# Shaping a nanobody against a helix-turn-helix protein

The starting design is a 125-residue nanobody, set against a helix-turn-helix domain-containing protein. All structures and binding outcomes here are computer predictions, not measurements.

Target: MDIRSRSESSRPDLVSLTEAADQFGVSVKTLRRRIADGTIHGYRVGRLIRVDLDELHDRLLVEIPSVR

Starting design: QVQLVETGGGLVQAGGSLRLSCAASGRAFSLSLIAWFRQAPGTEREFVALILRGGTTDYADSVKGRFVISRDNDKNMAYLQMNSLKSEDTAIYYCGAPDASGGGLYSIDKDIEYWGQGTQVTVSS

Co-folded model of the target and the binder:
């Protein structure tokens, strides 16, 4: 499962709450709660809130080394 | 206290490139994010790009693929490389940063507390 793939030619971008929720196996509501309580940051540009996947990996879930 | 100064604006022909710089001053200050906005006459100020301290970026759709934001945290600088410029890119460009305090949500269009004075970019047809 390679949901964390990035383009080698670009810096990582902020992602939507829906995309982040899908990648982390949680609900959008859970992510909104973690923004509201300060566990992670949300970034609203216009009407949509976006998040930083690297922050989510560090703050929301402890990354477990995967079997190779 | 944070002061921001933009440089690098000017007149450029369509298709050309220009690099804007945003110098942040304020001792031992590392900004959580730096954002660029622009405003053309008769329009509202428009988000262009942002970059977080860790390097994560976001772009307005109208500039994605043409503009590249970067930062140098050691020098307290942010840069906006503008390529393939169009007449529609003519505007005053501002860099801005939020206050470092507060909760988990940044509303980028409302929470910018520190603004530079702006630098004019004019793209001739």
């Amino acid at each position: 499962m390679d949901i964390r793939s990035r383009s080698e030619s670009s810096r990582p971008d902020l992602v939507s709450l829906t995309e982040a929720a899908d990648q982390f196996g949680v609900s959008v509501k859970t992510l909104r709660r973690r923004i509201a309580d300060g566990t992670i940051h949300g970034y609203r540009v216009g009407r949509l809130i976006r998040v930083d996947l690297d922050e989510l990996h560090d703050r929301l879930l402890v990354e477990i080394p995967s079997v190779r | 206290q944070v002061q921001l100064v933009e440089t690098g604006g000017g007149l450029v022909q369509a298709g050309g490139s220009l690099r804007l710089s945003c110098a942040a001053s304020g001792r031992a200050f590392s900004l959580s994010l730096i954002a660029w906005f622009r405003q053309a006459p008769g329009t509202e100020r428009e988000f262009v790009a942002l970059i977080l301290r860790g390097g994560t970026t976001d772009y307005a759709d109208s500039v994605k693929g043409r503009f590249v934001i970067s930062r140098d945290n050691d020098k307290n600088m942010a840069y906006l490389q503008m390529n393939s410029l169009k007449s529609e890119d003519t505007a005053i460009y501002y860099c801005g940063a939020p206050d470092a305090s507060g909760g988990g949500l940044y509303s980028i269009d409302k929470d910018i507390e520190y603004w530079g004075q702006g630098t004019q970019v004019t793209v001739s047809s």

Numbering runs sequentially along each chain rather than following an antibody scheme.

The binder's CDR3 loop lies along a target strand, with G104, Y106 and I108 making backbone hydrogen bonds to target G42 and R44. In CDR2, T57 pairs with the backbone of target P12 and L14, T56 hydrogen-bonds to target D52, and D58 forms a salt bridge with target R50. Binder L33 and L52 rest against target Y43, while framework F47 meets target V45.

Each round changes the baseline, meaning the best design so far. Changed positions always belong to the binder.

## Round 1: S to D at position 107

Does this variant's predicted binding retain, exceed or fall short of the baseline's?

Result: It exceeds it, and becomes the baseline. In CDR3, S107 hydrogen-bonds to target R44. Aspartate instead lies against that arginine and forms a salt bridge, so pairing opposite charges probably explains the gain.

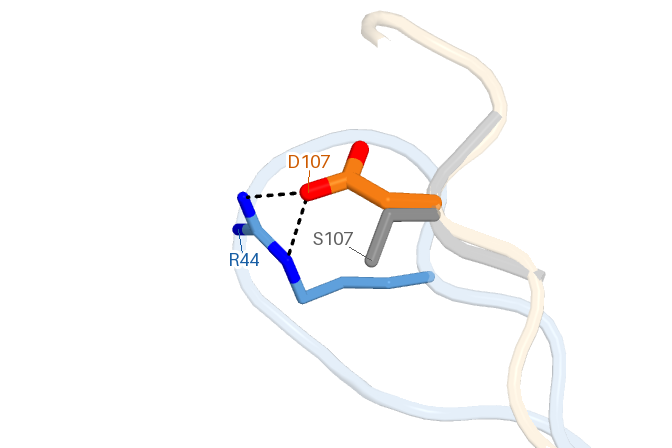
S to D at position 107 beside target R44, with the old side chain gray, the new one orange and target residues blue. These views use one predicted model apiece and draw its polar contacts as dashes; the text counts only contacts that most of the models share.

## Round 2: D to N at position 58, A to L at position 100

Could these changes weaken the predicted interaction?

Result: Unlikely; it should stay similar, and the baseline stands. Neutral N58 still touches target L14 but loses the salt bridge to R50. Neither residue at position 100 steadily contacts the target. Binder L105 gains target Y43 while binder I108 loses V45. The bridge may be dispensable, or its loss offset.

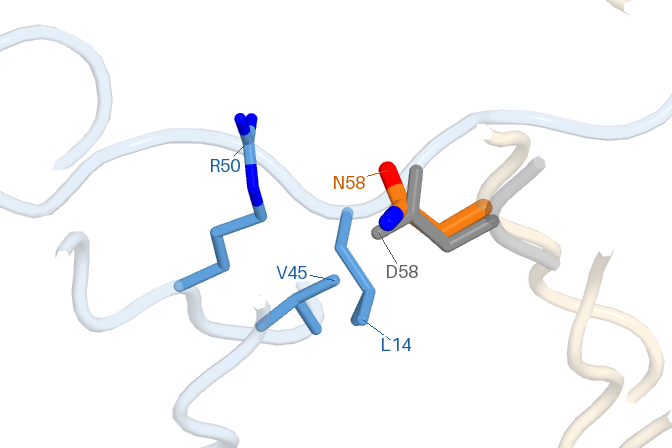
D to N at position 58, with target L14, V45 and R50.

## Round 3: L to I at position 52, D to W at position 107

Would this pair help or hurt predicted binding?

Result: Hurt, badly. Isoleucine keeps leucine's contacts with target Y43 and D52. Tryptophan touches target R44 but, being uncharged, loses the salt bridge. That is a plausible cost, though isoleucine's different branching may contribute.

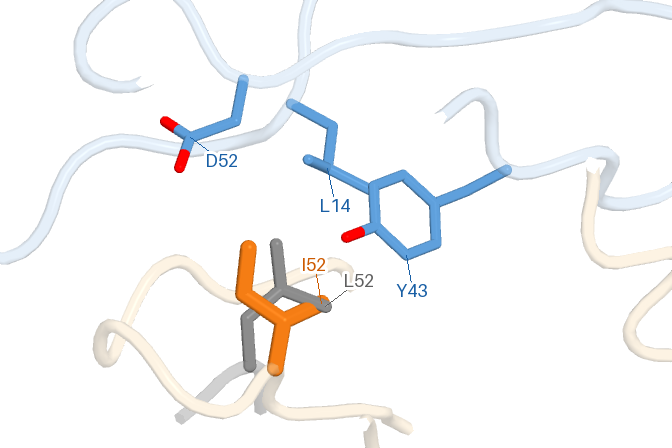
L to I at position 52, with target L14, Y43 and D52.

## Round 4: I to L at position 51, Y to R at position 106

Would you keep this variant or drop it?

Result: Drop it; predicted binding suffers. Position 51 only grazes target R11 either way. R106 preserves the backbone bonds and the contact with target Y43, but loses tyrosine's contact with target H41. A flexible, charged chain may substitute poorly for a flat ring there.

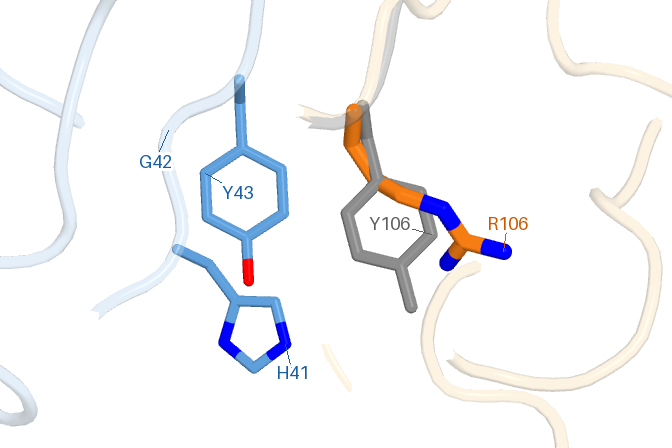
Y to R at position 106, with target H41, G42 and Y43.

## Round 5: T to I at position 56, Y to L at position 106

Is this variant predicted to bind more strongly or more weakly than the baseline?

Result: More weakly. Lacking a hydroxyl, I56 loses the hydrogen bond and contact with target D52, though it picks up P12. L106, like arginine, keeps the backbone bonds but misses target H41. Either loss could be responsible.

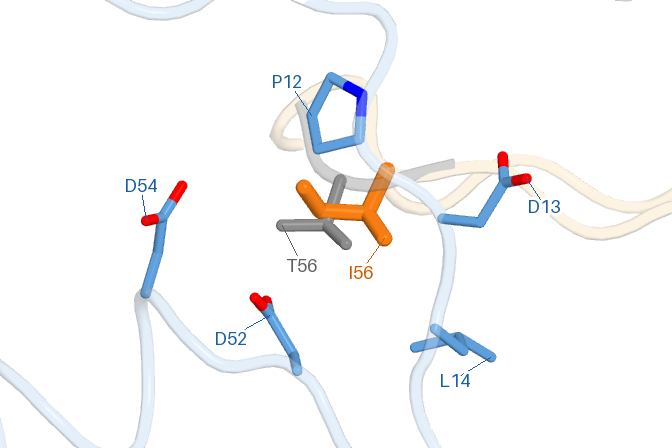
T to I at position 56, with target P12, D13, L14 and D52.

## Round 6: Y to G at position 106, D to E at position 107

If we introduce these changes, should we expect better binding?

Result: No, expect a steep decline, with no reliable placement on the target. Glycine removes the ring that meets target H41 and Y43 and may loosen the paired backbone. Glutamate keeps the charge facing target R44 but lengthens its reach. Their effects cannot be separated.

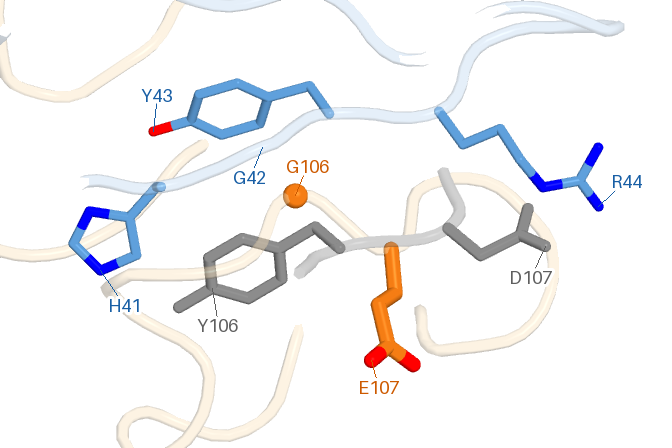
Y to G at position 106 and D to E at position 107, overlaid on the baseline pose near target H41 through R44.

## Round 7: I to Y at position 51, G to N at position 104

Does predicted binding match, exceed or fall short of the baseline's?

Result: It falls far short. Position 51 still only brushes target R11. N104 keeps its backbone bond to target G42, touches I35 and G38, and hydrogen-bonds to the I35 backbone, but binder Y106 loses target H41. The added contacts may come with loop strain, or the bulkier Y51 may disturb the binder itself.

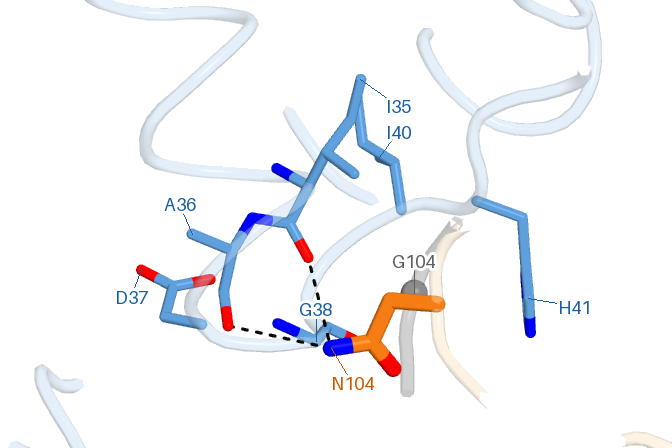
G to N at position 104, with target I35, G38, I40 and H41.

## Round 8: L to E at position 52, T to A at position 57

Could this pair weaken the predicted interaction?

Result: Yes, severely, and the binding position becomes uncertain. Glutamate would put a negative charge where leucine meets target Y43 and the acidic D52, inviting repulsion. Alanine removes the hydroxyl at position 57, where threonine hydrogen-bonds to target D13. Both could matter.

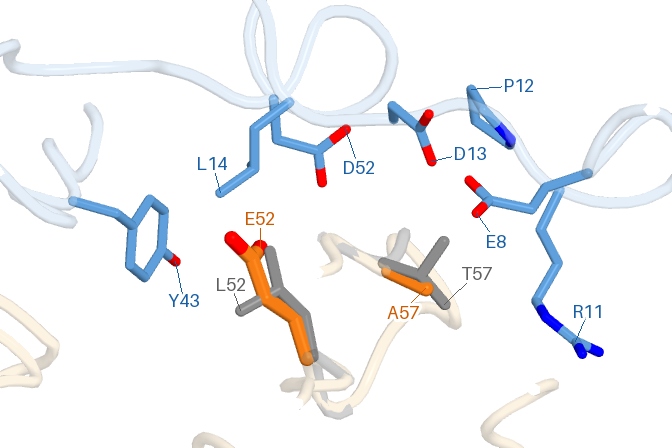
L to E at position 52 and T to A at position 57, overlaid on the baseline pose near target D13, L14, Y43 and D52.

## Round 9: P to M at position 98, S to G at position 101

Would these changes help or hurt predicted binding?

Result: Help, and both carry forward. Neither original residue steadily contacts the target, nor does M98, but G101 makes a backbone hydrogen bond to target H41. Binder G104 adds a backbone bond to target I40, and the contact with target Y43 passes from binder Y106 to I108. Removing proline and adding glycine may together free CDR3 to settle along the strand.

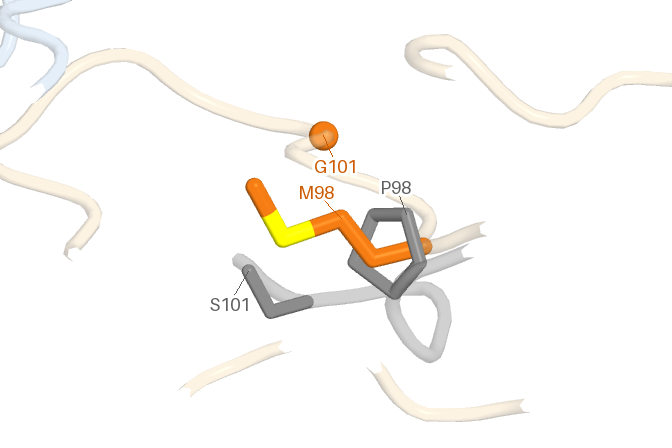
P to M at position 98 and S to G at position 101, with the earlier binder overlaid on the variant's pose.

## Round 10: L to R at position 33, I to F at position 108

Would you keep these changes or drop them?

Result: Drop them; predicted binding suffers greatly, and no dependable pose emerges. L33 in CDR1 and I108 both lean on target Y43, with I108 also reaching V45. Adding a charge and a larger ring may spoil this greasy patch.

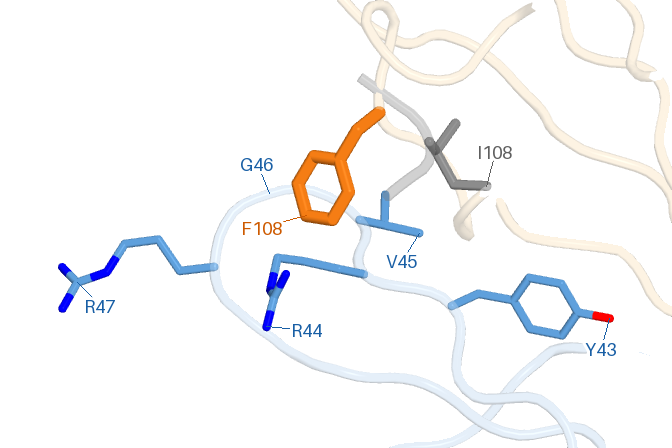
I to F at position 108, overlaid on the baseline pose near target Y43, R44 and V45.

## Round 11: D to E at position 58, L to E at position 105

Which better describes this variant's predicted binding: stronger or weaker?

Result: Much weaker, with no trustworthy pose. L105 nestles against target G42 and I49, a nonpolar spot where burying glutamate would likely be costly. E58 keeps its charge, but its extra length might fit poorly beside target L14 and R50.

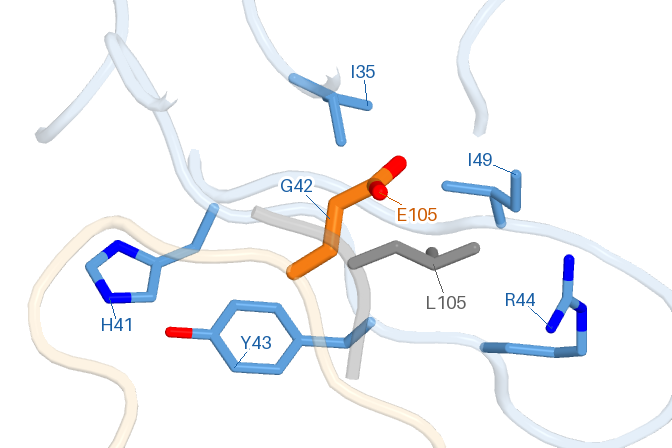
L to E at position 105, overlaid on the baseline pose near target I35, G42 and I49.

## Round 12: A to L at position 100

Should we expect this change to improve binding?

Result: No, expect a large decline, with the binder's placement unresolved. The same change was tolerated within round 2's pair, when position 100 had no steady contact. Now the A100 backbone hydrogen-bonds to target H41, suggesting that the resettled loop leaves too little room for leucine.

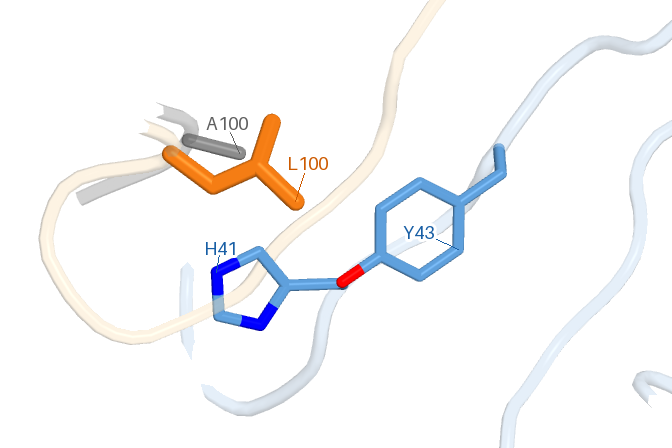
A to L at position 100, overlaid on the baseline pose near target H41 and Y43.

## Round 13: T to Y at position 56, G to P at position 102

Does this variant retain, exceed or fall short of the baseline's predicted binding?

Result: It falls short. Y56 reaches target P12 and D54, trading the hydrogen bond to D52 for one to D54. P102 bonds through its backbone to target H41, which glycine only skims. Binder L50 and D58 lose target L14, although L52 gains it. Tyrosine may displace CDR2, or proline may overconstrain CDR3.

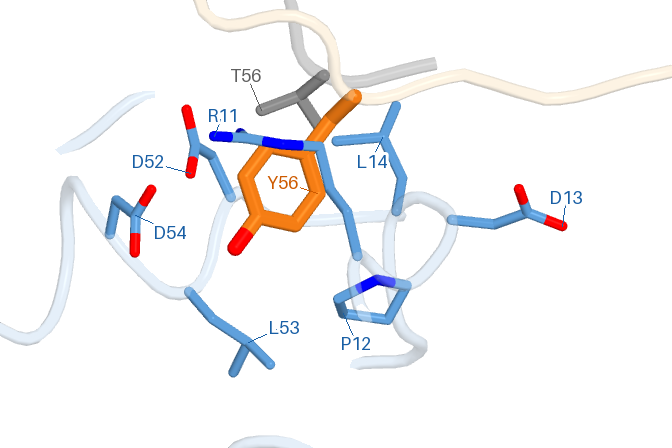
T to Y at position 56, with target P12, L14, D52 and D54.

## Round 14: D to T at position 109

Could this change weaken the predicted interaction?

Result: Unlikely; it should stay similar, so the baseline remains. D109 only grazes target R44 and G46, and threonine makes no steady contact. This charge at the interface's edge seems to contribute little.

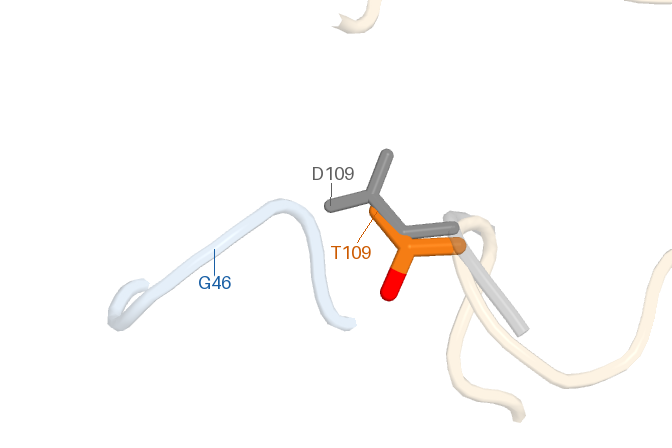
D to T at position 109, with target G46.

## Round 15: T to R at position 56, D to E at position 58

Would this pair help or hurt the modelled interaction?

Result: Hurt, greatly, leaving no reliable pose. Arginine might seem suited to target D13 and D52, but it is far longer than the threonine that fits between them. Glutamate lengthens the side chain facing target R50. It also appears in round 11, so it remains a suspect.

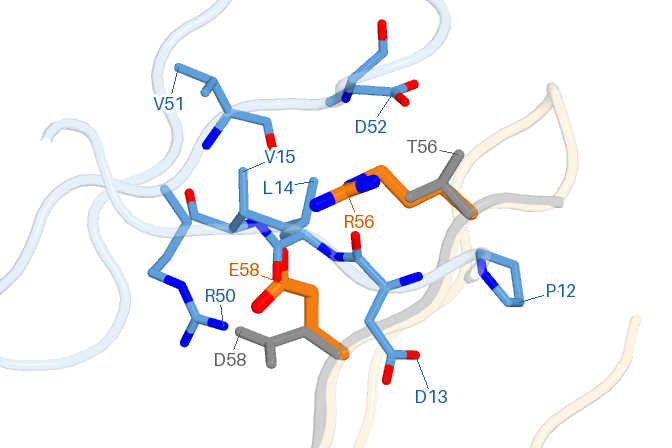
T to R at position 56 and D to E at position 58, overlaid on the baseline pose near target D13, L14, R50 and D52.

## Round 16: L to F at position 52, G to L at position 104

Would you keep this variant or drop it?

Result: Drop it; predicted binding falls sharply and the pose is uncertain. Phenylalanine adds bulk against target Y43 and D52. Leucine adds a side chain where glycine's backbone bonds to target I40 and G42. Either site could be crowded.

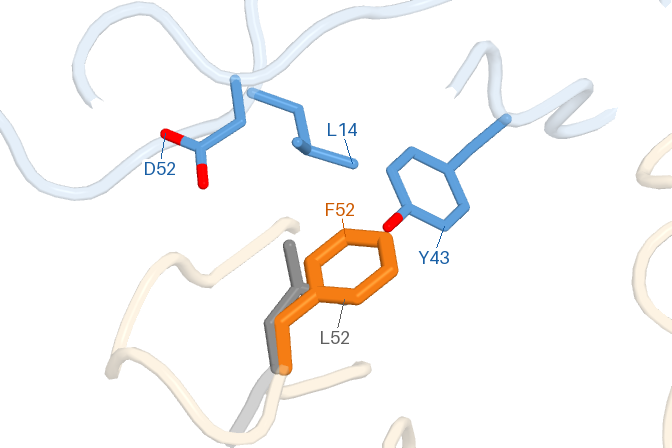
L to F at position 52, overlaid on the baseline pose near target L14, Y43 and D52.

## Round 17: L to F at position 52, G to K at position 104

Is this variant predicted to be a stronger binder or a weaker one?

Result: A far weaker one, again without a dependable pose. Asparagine, leucine and lysine at position 104 all accompany large declines, suggesting that glycine suits this close approach to the target backbone. None is tested alone, however, and F52 could explain both this round and the previous one.

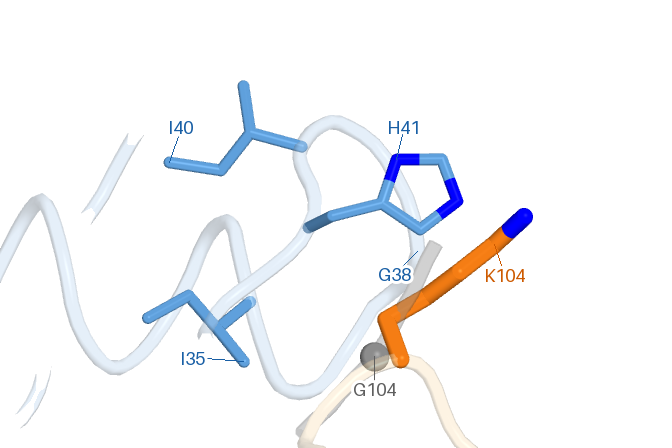
G to K at position 104, with target I35, G38, I40 and H41.

## Round 18: G to R at position 103, L to I at position 105

If we introduce this pair, should we expect better binding?

Result: No, expect a large decline. G103 skims target G38, I40 and H41, whereas arginine skims only H41. I105 keeps target I49 but trades G42 for I35, and binder G104 loses its backbone bond to target I40. Either change may distort this glycine-rich turn.

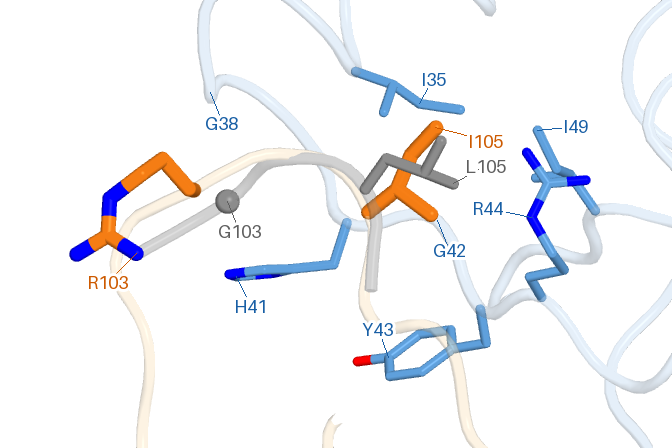
G to R at position 103 and L to I at position 105, with target I35, H41, G42 and I49.

## Round 19: D to N at position 58, G to R at position 102

Does predicted binding match, exceed or fall short of the baseline's?

Result: It exceeds it, and both changes are kept. N58 still touches target L14 but gives up the contact and salt bridge with R50. R102, like glycine, only brushes target H41, and binder I108 loses target V45. These contacts do not explain the gain, and neither change can be credited alone.

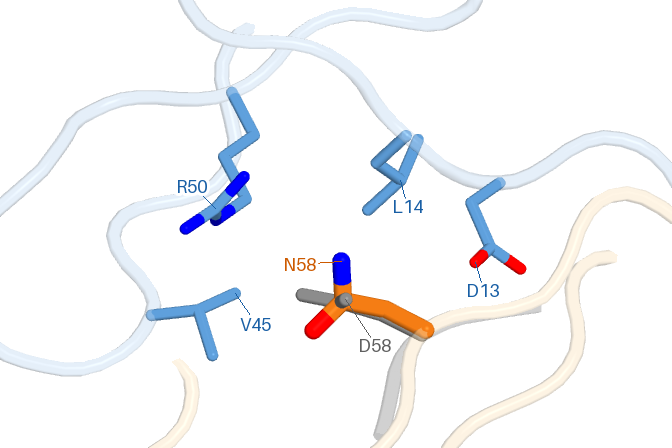
D to N at position 58, with target D13, L14, V45 and R50.

## The final design

Round 19 gives the best design, predicted to bind far better than the start, with a confidently modelled interface. It carries D to N at position 58, P to M at position 98, S to G at position 101, G to R at position 102 and S to D at position 107. In this complex, M98 touches target Y43, and D107 rests against target R44 without the earlier salt bridge.

Final design: QVQLVETGGGLVQAGGSLRLSCAASGRAFSLSLIAWFRQAPGTEREFVALILRGGTTNYADSVKGRFVISRDNDKNMAYLQMNSLKSEDTAIYYCGAMDAGRGGLYDIDKDIEYWGQGTQVTVSS

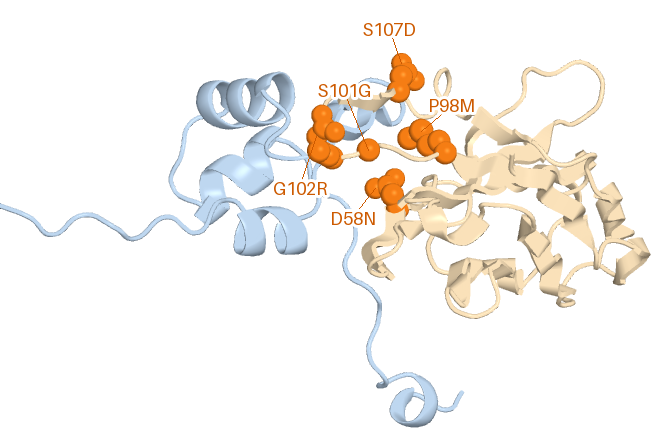
The whole final complex, with the target pale blue, the binder pale orange and side chains that differ from the start as orange spheres.

## What this target wants from a binder

The predictions favor a CDR3 whose backbone bonds along target I40 through R44, using binder positions 100, 101, 104, 106 and 108. They favor small residues at 100, 101, 103 and 104, leucine at 105 against target I49, tyrosine at 106 against target H41, and aspartate at 107 beside target R44.

Around target Y43, they favor aliphatic side chains: binder L33, L52 and I108. In CDR2, they favor compact threonines, with T56 hydrogen-bonding to target D52 and T57 pairing with the backbone of target P12 and L14. Position 58 can be neutral asparagine, and 109 tolerates losing its charge.

The predictions argue against charges at the nonpolar contacts and extra bulk at 56, 100 or 104. Most changes come in pairs, so many of these preferences are inferences. Across them, preserving the close backbone fit appears to matter more than adding contacts.